Biochemist: The target is the bacterial translesion error-prone DNA polymerase V autoproteolytic subunit.

Target sequence: MKLYLPSDEEITLSSEEEMTLPLVEGVKCGFPSPAEDFSDMRLNITEEIVKNPASTFYARVSGNSMINYGIGDGDILVVDKSVDPYDGCIAICYVDGEFTLKHVEKHEDHILLVPGNKKYKSIRITADNHFIIWGIVRYVIKKL

Starting minibinder: SSRLEWETYRVRKSEAEEKIREILEEYGVDYEEPIRRYRESFSLNLTPVSPDVQIGLNANLIGEDEGKIVVYIVRR

Modelled complex:
Amino acid sequence: MKLYLPSDEEITLSSEEEMTLPLVEGVKCGFPSPAEDFSDMRLNITEEIVKNPASTFYARVSGNSMINYGIGDGDILVVDKSVDPYDGCIAICYVDGEFTLKHVEKHEDHILLVPGNKKYKSIRITADNHFIIWGIVRYVIKKL
Amino acid sequence: SSRLEWETYRVRKSEAEEKIREILEEYGVDYEEPIRRYRESFSLNLTPVSPDVQIGLNANLIGEDEGKIVVYIVRR
């Protein structure tokens, strides 16, 4: 698995060039509106999905340990260190010297790190483990 | 018995270093080197060895004047 994570330093995304493209809202089955009926709505996708550039980084997924959550090999994750950890989050976790992508379950006396693939086993975090959540996954970018 | 909790602190950038020091002191963790690391990059990740408590600390800037510190605490 090749999940490249930042060091103790934050990775900041920056761009001096804006890319805005038309946003068509309310598309339904059938024909879209004529050009005059299109909204002047425009979208910069980076600004929409990266609210906190100072705390956000991309990670490319290698492998299929999270396939049941719709995360597959080659997908790009948008990971935000500013999001507080919560029960049920999908996160990049540090566990005993290794980084791993897991679904996080908080229980009364432990944390359970649940893979999104039945071929893999859950990891129970207790006082014997060195554990941090490195960042919370906010978006998955999947090329169809 | 073990109990795992996490605590989140949101602080001004100027207060983050002192907050990290207070947390580390509370758990008996030597803070001098961690504080130097934090000053260099405004980011810190620690899982120090401790006899009675396992802690994990994750500290980052989350804005121009805001820092976040999350502490993962497992006792015994």
């Amino acid at each position: 698995m090749k999940l490249y994570l930042p060091s103790d330093e934050e990775i900041t995304l920056s761009s001096e060039e804006e890319m805005t493209l038309p946003l068509v809202e309310g598309v339904k089955c059938g024909f879209p509106s004529p050009a005059e009926d299109f909204s002047d709505m425009r979208l910069n996708i980076t600004e929409e999905i990266v609210k906190n550039p100072a705390s956000t980084f991309y990670a490319r997924v290698s492998g299929n340990s999270m396939i049941n959550y719709g995360i597959g090999d080659g997908d790009i994750l948008v990971v935000d260190k500013s999001v507080d950890p919560y029960d049920g989050c999908i996160a990049i976790c540090y566990v005993d010297g290794e980084f791993t992508l897991k679904h996080v379950e908080k229980h009364e006396d432990h944390i359970l790190l649940v893979p999104g693939n039945k071929k893999y086993k859950s990891i129970r975090i207790t006082a014997d483990n060195h554990f941090i959540i490195w960042g919370i996954v906010r978006y998955v970018i999947k090329k169809l | 018995s073990s109990r795992l909790e996490w605590e989140t602190y949101r602080v001004r950038k100027s207060e983050a270093e002192e907050k990290i020091r207070e947390i580390l002191e509370e758990y008996g963790v030597d803070y001098e080197e961690p504080i130097r690391r934090y000053r260099e990059s405004f980011s810190l990740n620690l899982t120090p060895v401790s006899p009675d408590v396992q802690i994990g600390l994750n500290a980052n800037l989350i804005g121009e004047d805001e820092g976040k510190i999350v502490v993962y605490i497992v006792r015994r």

Structural biologist: All structures and outcomes here are computed predictions, with no binding measurements behind them.

Biochemist: What happens when the binder takes threonine 8 to serine and threonine 47 to proline?

Structural biologist: The mutant ranks worse, so the starting design remains our template. There, Thr8 rests against target Asp84, while Thr47 touches target Tyr94, His130 and Ile132 and hydrogen-bonds to His130. Proline lacks both a hydroxyl and a backbone NH, which may matter, but the mutant's placement is uncertain and neither substitution can be blamed alone.

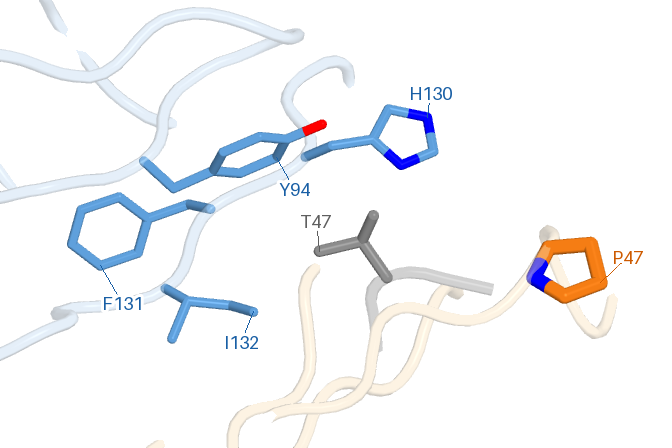
Threonine 47 to proline, overlaid on the template's pose, with the old side chain gray, the new one orange, and target Tyr94, His130 and Ile132 blue. Dashes in these pictures mark polar contacts in a single prediction; the description keeps to bonds found in a majority of the models.

Biochemist: And isoleucine 62 to valine?

Structural biologist: Computed binding goes down. Ile62 lies against target Ser55 and Ser82, whereas the mutant cannot be placed reliably. Valine keeps the branching but is a carbon shorter, so reach may matter here.

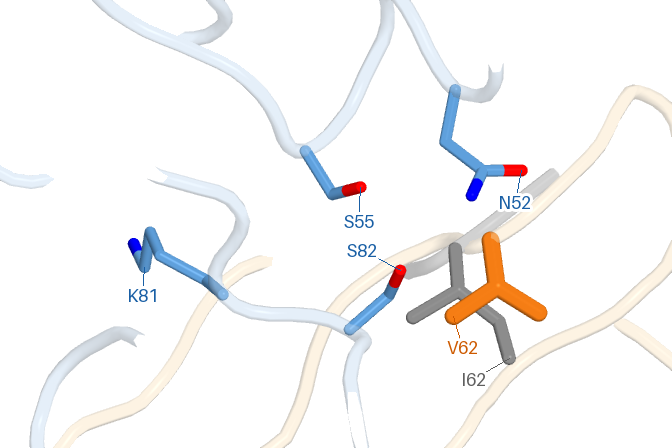
Isoleucine 62 to valine, near target Asn52, Ser55 and Ser82.

Biochemist: What about phenylalanine 42 to tyrosine with valine 53 to tyrosine?

Structural biologist: That is a better predicted binder, and it becomes the template. Neither position touches the target consistently, before or after. Elsewhere, binder Gln54 picks up target Asn129, and binder Tyr72 loses target Pro85. These contacts don't explain the gain.

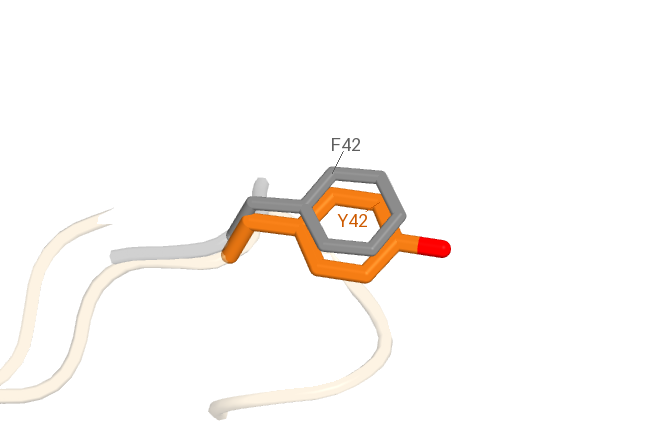
Phenylalanine 42 to tyrosine, with no target residue near enough to show.

Biochemist: Tryptophan 6 to aspartate, together with isoleucine 62 to glutamine?

Structural biologist: A large predicted loss. Trp6 nestles among target Pro85, Tyr86, Val104, Lys106 and Ile111, while Ile62 meets the target's serines and makes a backbone hydrogen bond to its Asn52. No dependable arrangement emerges for the mutant. A small, charged aspartate probably suits that largely nonpolar patch badly, though glutamine may contribute too.

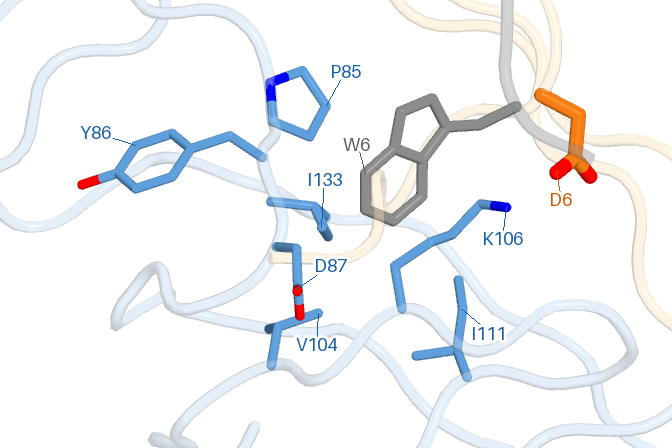
Tryptophan 6 to aspartate, overlaid on the template's pose, among target Pro85, Tyr86, Val104 and Ile111.

Biochemist: How does leucine 61 to proline fare?

Structural biologist: It ranks far worse. Leu61 has no lasting contact with the target, yet the mutant's position becomes uncertain. Proline probably distorts the strand that presents the neighboring binder residues Asn60 and Ile62.

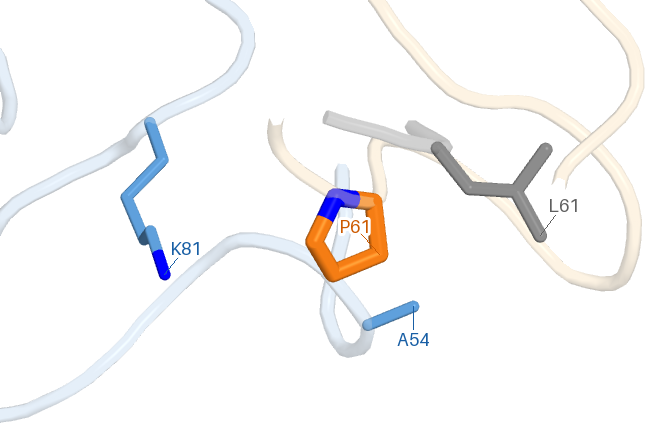
Leucine 61 to proline, near target Ala54 and Lys81.

Biochemist: And threonine 47 to glutamine?

Structural biologist: This mutant is expected to be a much weaker binder. In the template, Thr47 fits against target Tyr94, His130 and Phe131 and hydrogen-bonds to His130. Glutamine is also polar, but may be too long to reproduce that geometry from this loop. Its own contacts are unresolved.

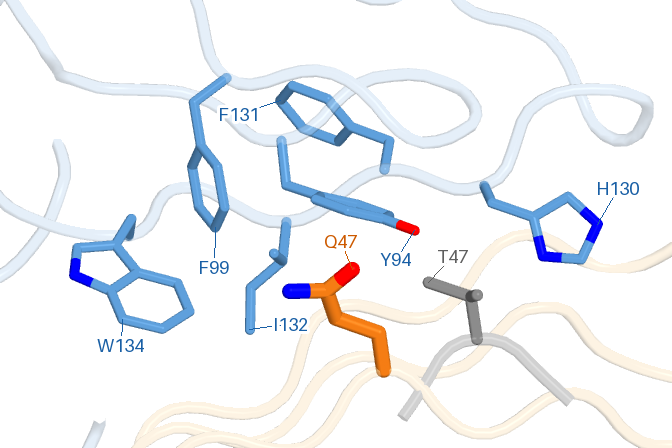
Threonine 47 to glutamine, beside target Tyr94, His130 and Phe131.

Biochemist: What does leucine 4 to methionine do?

Structural biologist: Computed binding goes up, and methionine joins the template. Leu4 touches target Ile111 and Ile125. Met4 keeps Ile111 and trades Ile125 for target His110 and Phe131. Its flexible, unbranched chain may settle more easily on this mostly hydrophobic surface.

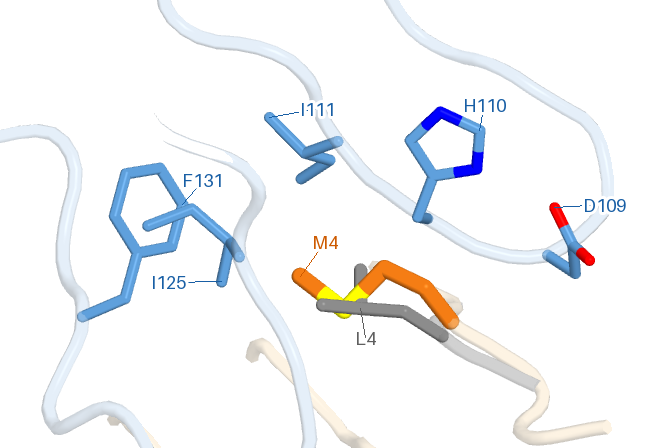
Leucine 4 to methionine, with target His110, Ile111, Ile125 and Phe131.

Biochemist: Leucine 57 to glutamate?

Structural biologist: That is a much poorer predicted binder. Leu57 only grazes target Ile132, and the mutant has no clear placement. Such a faint contact hardly explains the drop, so perhaps the charge disturbs the binder's own hydrophobic packing.

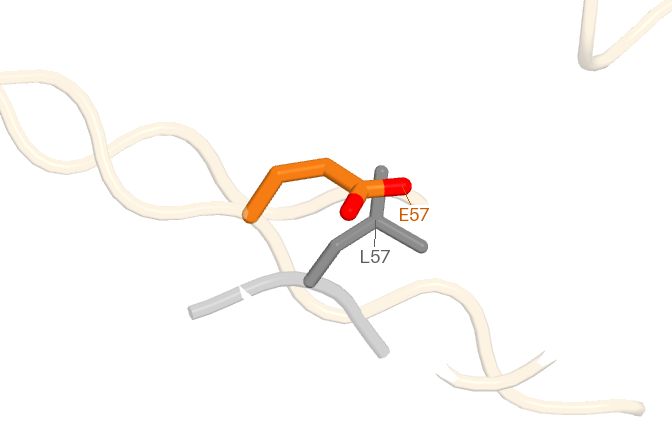
Leucine 57 to glutamate, with no target residue within drawing distance.

Biochemist: What about arginine 10 to asparagine?

Structural biologist: It ranks worse. Arg10 forms a salt bridge with target Asp84 and hydrogen-bonds to the backbone of target Ser82. The shorter, neutral asparagine holds neither, which plausibly explains the result. Binder Lys68 also loses its bonds to the target backbone at Lys81 and Val83, although binder Arg76 gains contact with target Ala127.

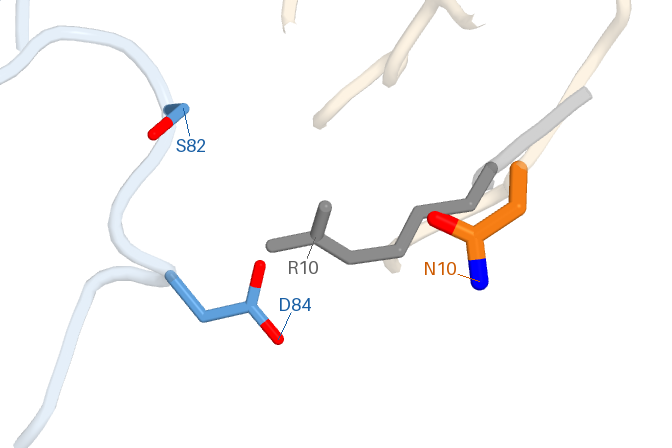
Arginine 10 to asparagine, near target Ser82 and Asp84.

Biochemist: And glutamine 54 to phenylalanine plus lysine 68 to arginine?

Structural biologist: Computed binding goes down sharply. Gln54 touches target Ala127 and Asn129 and hydrogen-bonds to His130. Lys68 pairs with target Asp84 and bonds to the backbone of Lys81 and Val83. Phenylalanine cannot make glutamine's bond, and arginine's broad tip may not fit where lysine's does. With no trustworthy complex for this double mutant, either could be responsible.

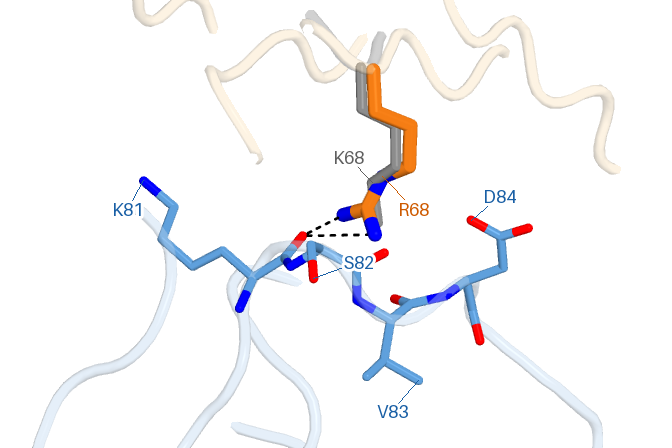
Lysine 68 to arginine, beside target Lys81, Ser82, Val83 and Asp84.

Biochemist: Threonine 47 to serine with isoleucine 62 to histidine?

Structural biologist: The pair ranks far worse. The template has Thr47 against target Tyr94, His130 and Ile132, and Ile62 against target Ser55 and Ser82, but the mutant's contacts are unclear. Serine keeps the hydroxyl and drops a methyl group, while histidine brings a polar ring. Packing could suffer at either site.

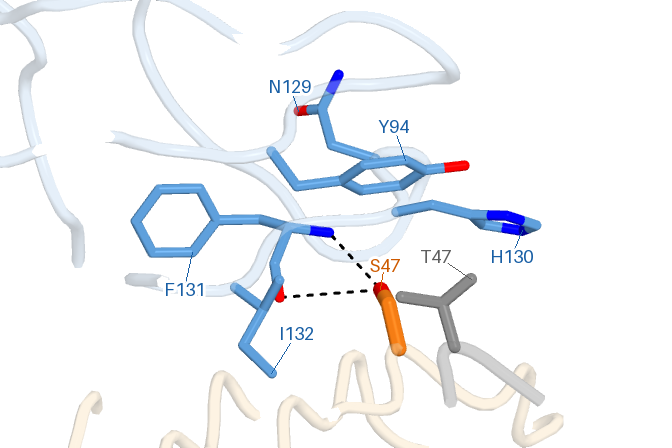
Threonine 47 to serine, with target Tyr94, His130 and Ile132.

Biochemist: How about valine 70 to asparagine?

Structural biologist: It gives a large predicted loss. Both side chains touch target Pro85, so the likely problem is a polar amide pressed against a nonpolar ring. Nearby bonds to the target backbone also shift: binder Arg10 lets go of Ser82, and binder Lys68 exchanges Lys81 for Ser82.

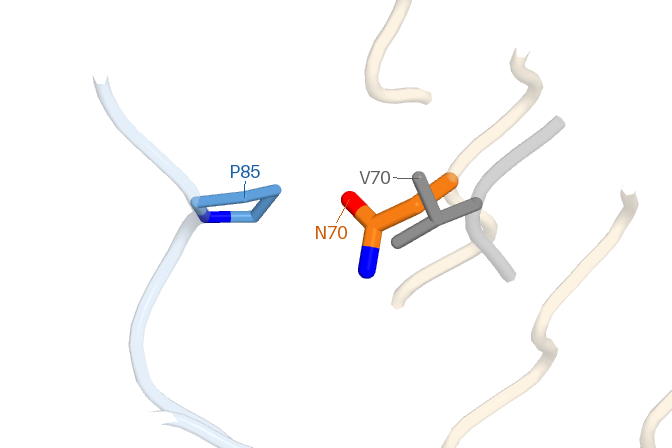
Valine 70 to asparagine, next to target Pro85.

Biochemist: And tryptophan 6 to phenylalanine?

Structural biologist: It is expected to be a far weaker binder. Trp6 spans target Pro85, Tyr86, Val104, Lys106 and Ile111, whereas the mutant finds no convincing fit. An aromatic ring alone seems insufficient, and this patch probably needs tryptophan's larger surface.

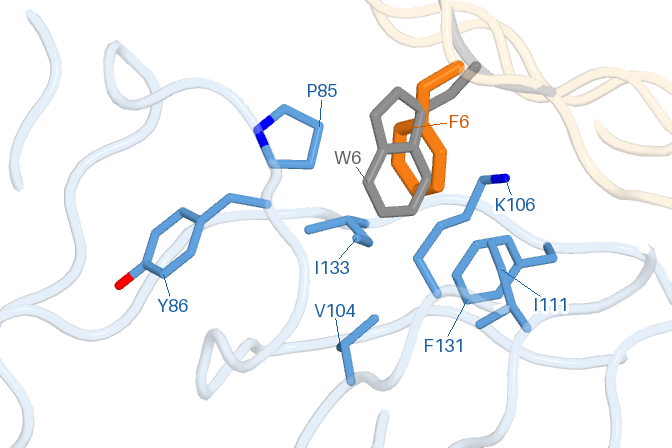
Tryptophan 6 to phenylalanine, overlaid on the template's pose, among target Pro85, Tyr86, Val104 and Ile111.

Biochemist: What comes of methionine 4 to valine?

Structural biologist: A predicted gain, so valine enters the template. Like Met4, it touches target His110 and Ile111. It gives up target Phe131 but adds Lys106, Glu108 and Asp109. The backbones of binder Val4 and Arg3 now hydrogen-bond to the backbone of target Glu108, and Arg3 forms a salt bridge with target Asp109.

Valine favors extended strands, so it may help through backbone pairing where methionine offered adaptable packing. Meanwhile, binder Gln54 loses its bond to target His130.

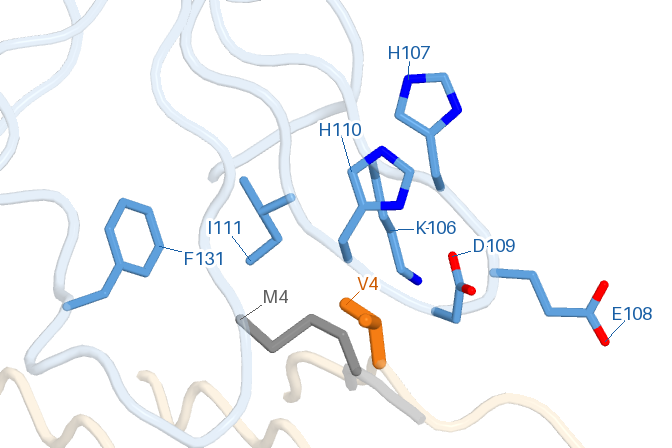
Methionine 4 to valine, alongside target Glu108, Asp109, His110 and Ile111.

Biochemist: Arginine 10 to histidine, combined with valine 74 to phenylalanine?

Structural biologist: This mutant ranks better, and both substitutions pass into the template. Val74 touches target Thr126 and Ala127, while Phe74 also reaches target Ile111, Ile125 and Phe131. His10 hydrogen-bonds to target Asp84, replacing arginine's salt bridge there and its bond to Ser82. Binder Arg3 loses its salt bridge too. The added hydrophobic packing may outweigh those losses, but neither substitution is seen alone.

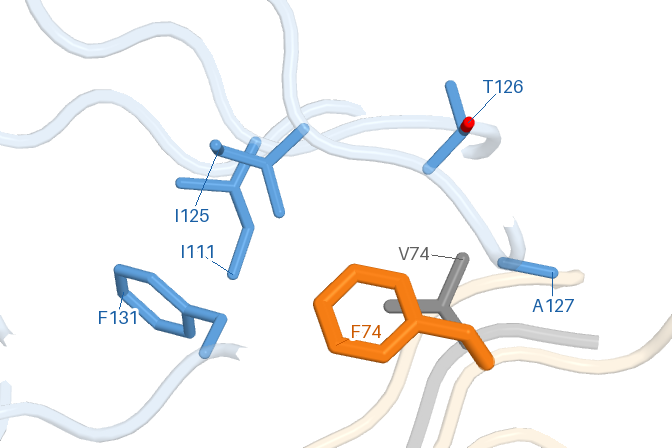
Valine 74 to phenylalanine, with target Ile111, Ile125, Thr126, Ala127 and Phe131.

Biochemist: And asparagine 45 to phenylalanine with asparagine 58 to tyrosine?

Structural biologist: Computed binding is about level, so the template stays. Asn45 just brushes target Ile132 and Trp134, whereas Phe45 sits against both, plus Tyr94 and Phe99. Tyr58 keeps Asn58's contact with target Ile132 and adds hydrogen bonds to target Lys81 and Trp134. Binder Asn60 loses its bond to Lys81, which may offset this, but the contacts don't fully explain the tie.

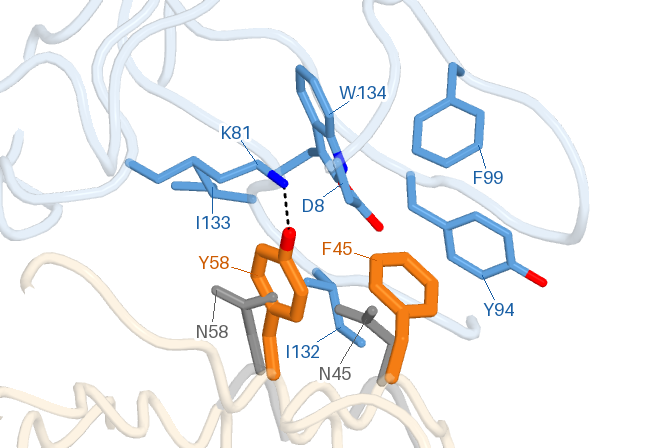
Asparagine 58 to tyrosine and asparagine 45 to phenylalanine, near target Lys81, Tyr94, Phe99, Ile132 and Trp134.

Biochemist: Which design ranks best overall?

Structural biologist: The one carrying Val4, His10, Tyr42, Tyr53 and Phe74. It is a far better predicted binder than the start, with a confidently modelled interface.

Final sequence: SSRVEWETYHVRKSEAEEKIREILEEYGVDYEEPIRRYRESYSLNLTPVSPDYQIGLNANLIGEDEGKIVVYIFRR

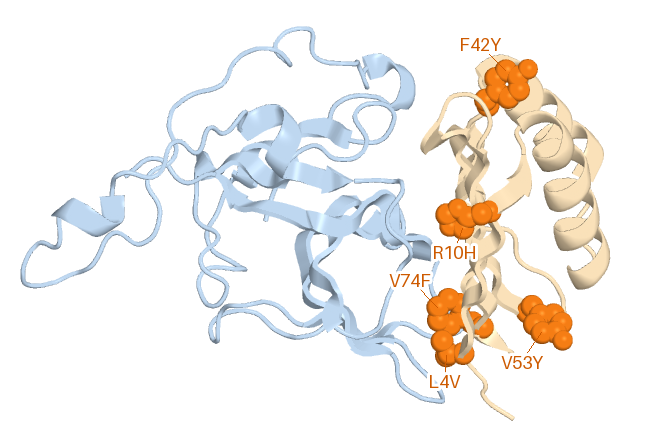
The final complex, with the target pale blue, the binder pale orange and side chains that differ from the start as orange spheres.

Biochemist: So what does this target want from a binder?

Structural biologist: The predictions favor well-fitted nonpolar side chains on the binder's strands: tryptophan at 6 for the target patch around Tyr86 and Val104, and valine at 70 against target Pro85. Valine at 4 goes with backbone pairing to target Glu108. Phenylalanine at 74 reaches target Ile125 and Phe131, though its gain is shared with His10.

Among polar contacts, they favor threonine at 47 beside target His130, and a residue at 10 that can reach target Asp84. Lys68 also engages Asp84 and looks worth keeping, although it never changes alone.

They disfavor shrinking binder Trp6 or Ile62, lengthening Thr47, or putting asparagine at 10 or 70. They also disfavor proline at 61 and glutamate at 57, strand positions that hardly meet the target but may support the binder's fold.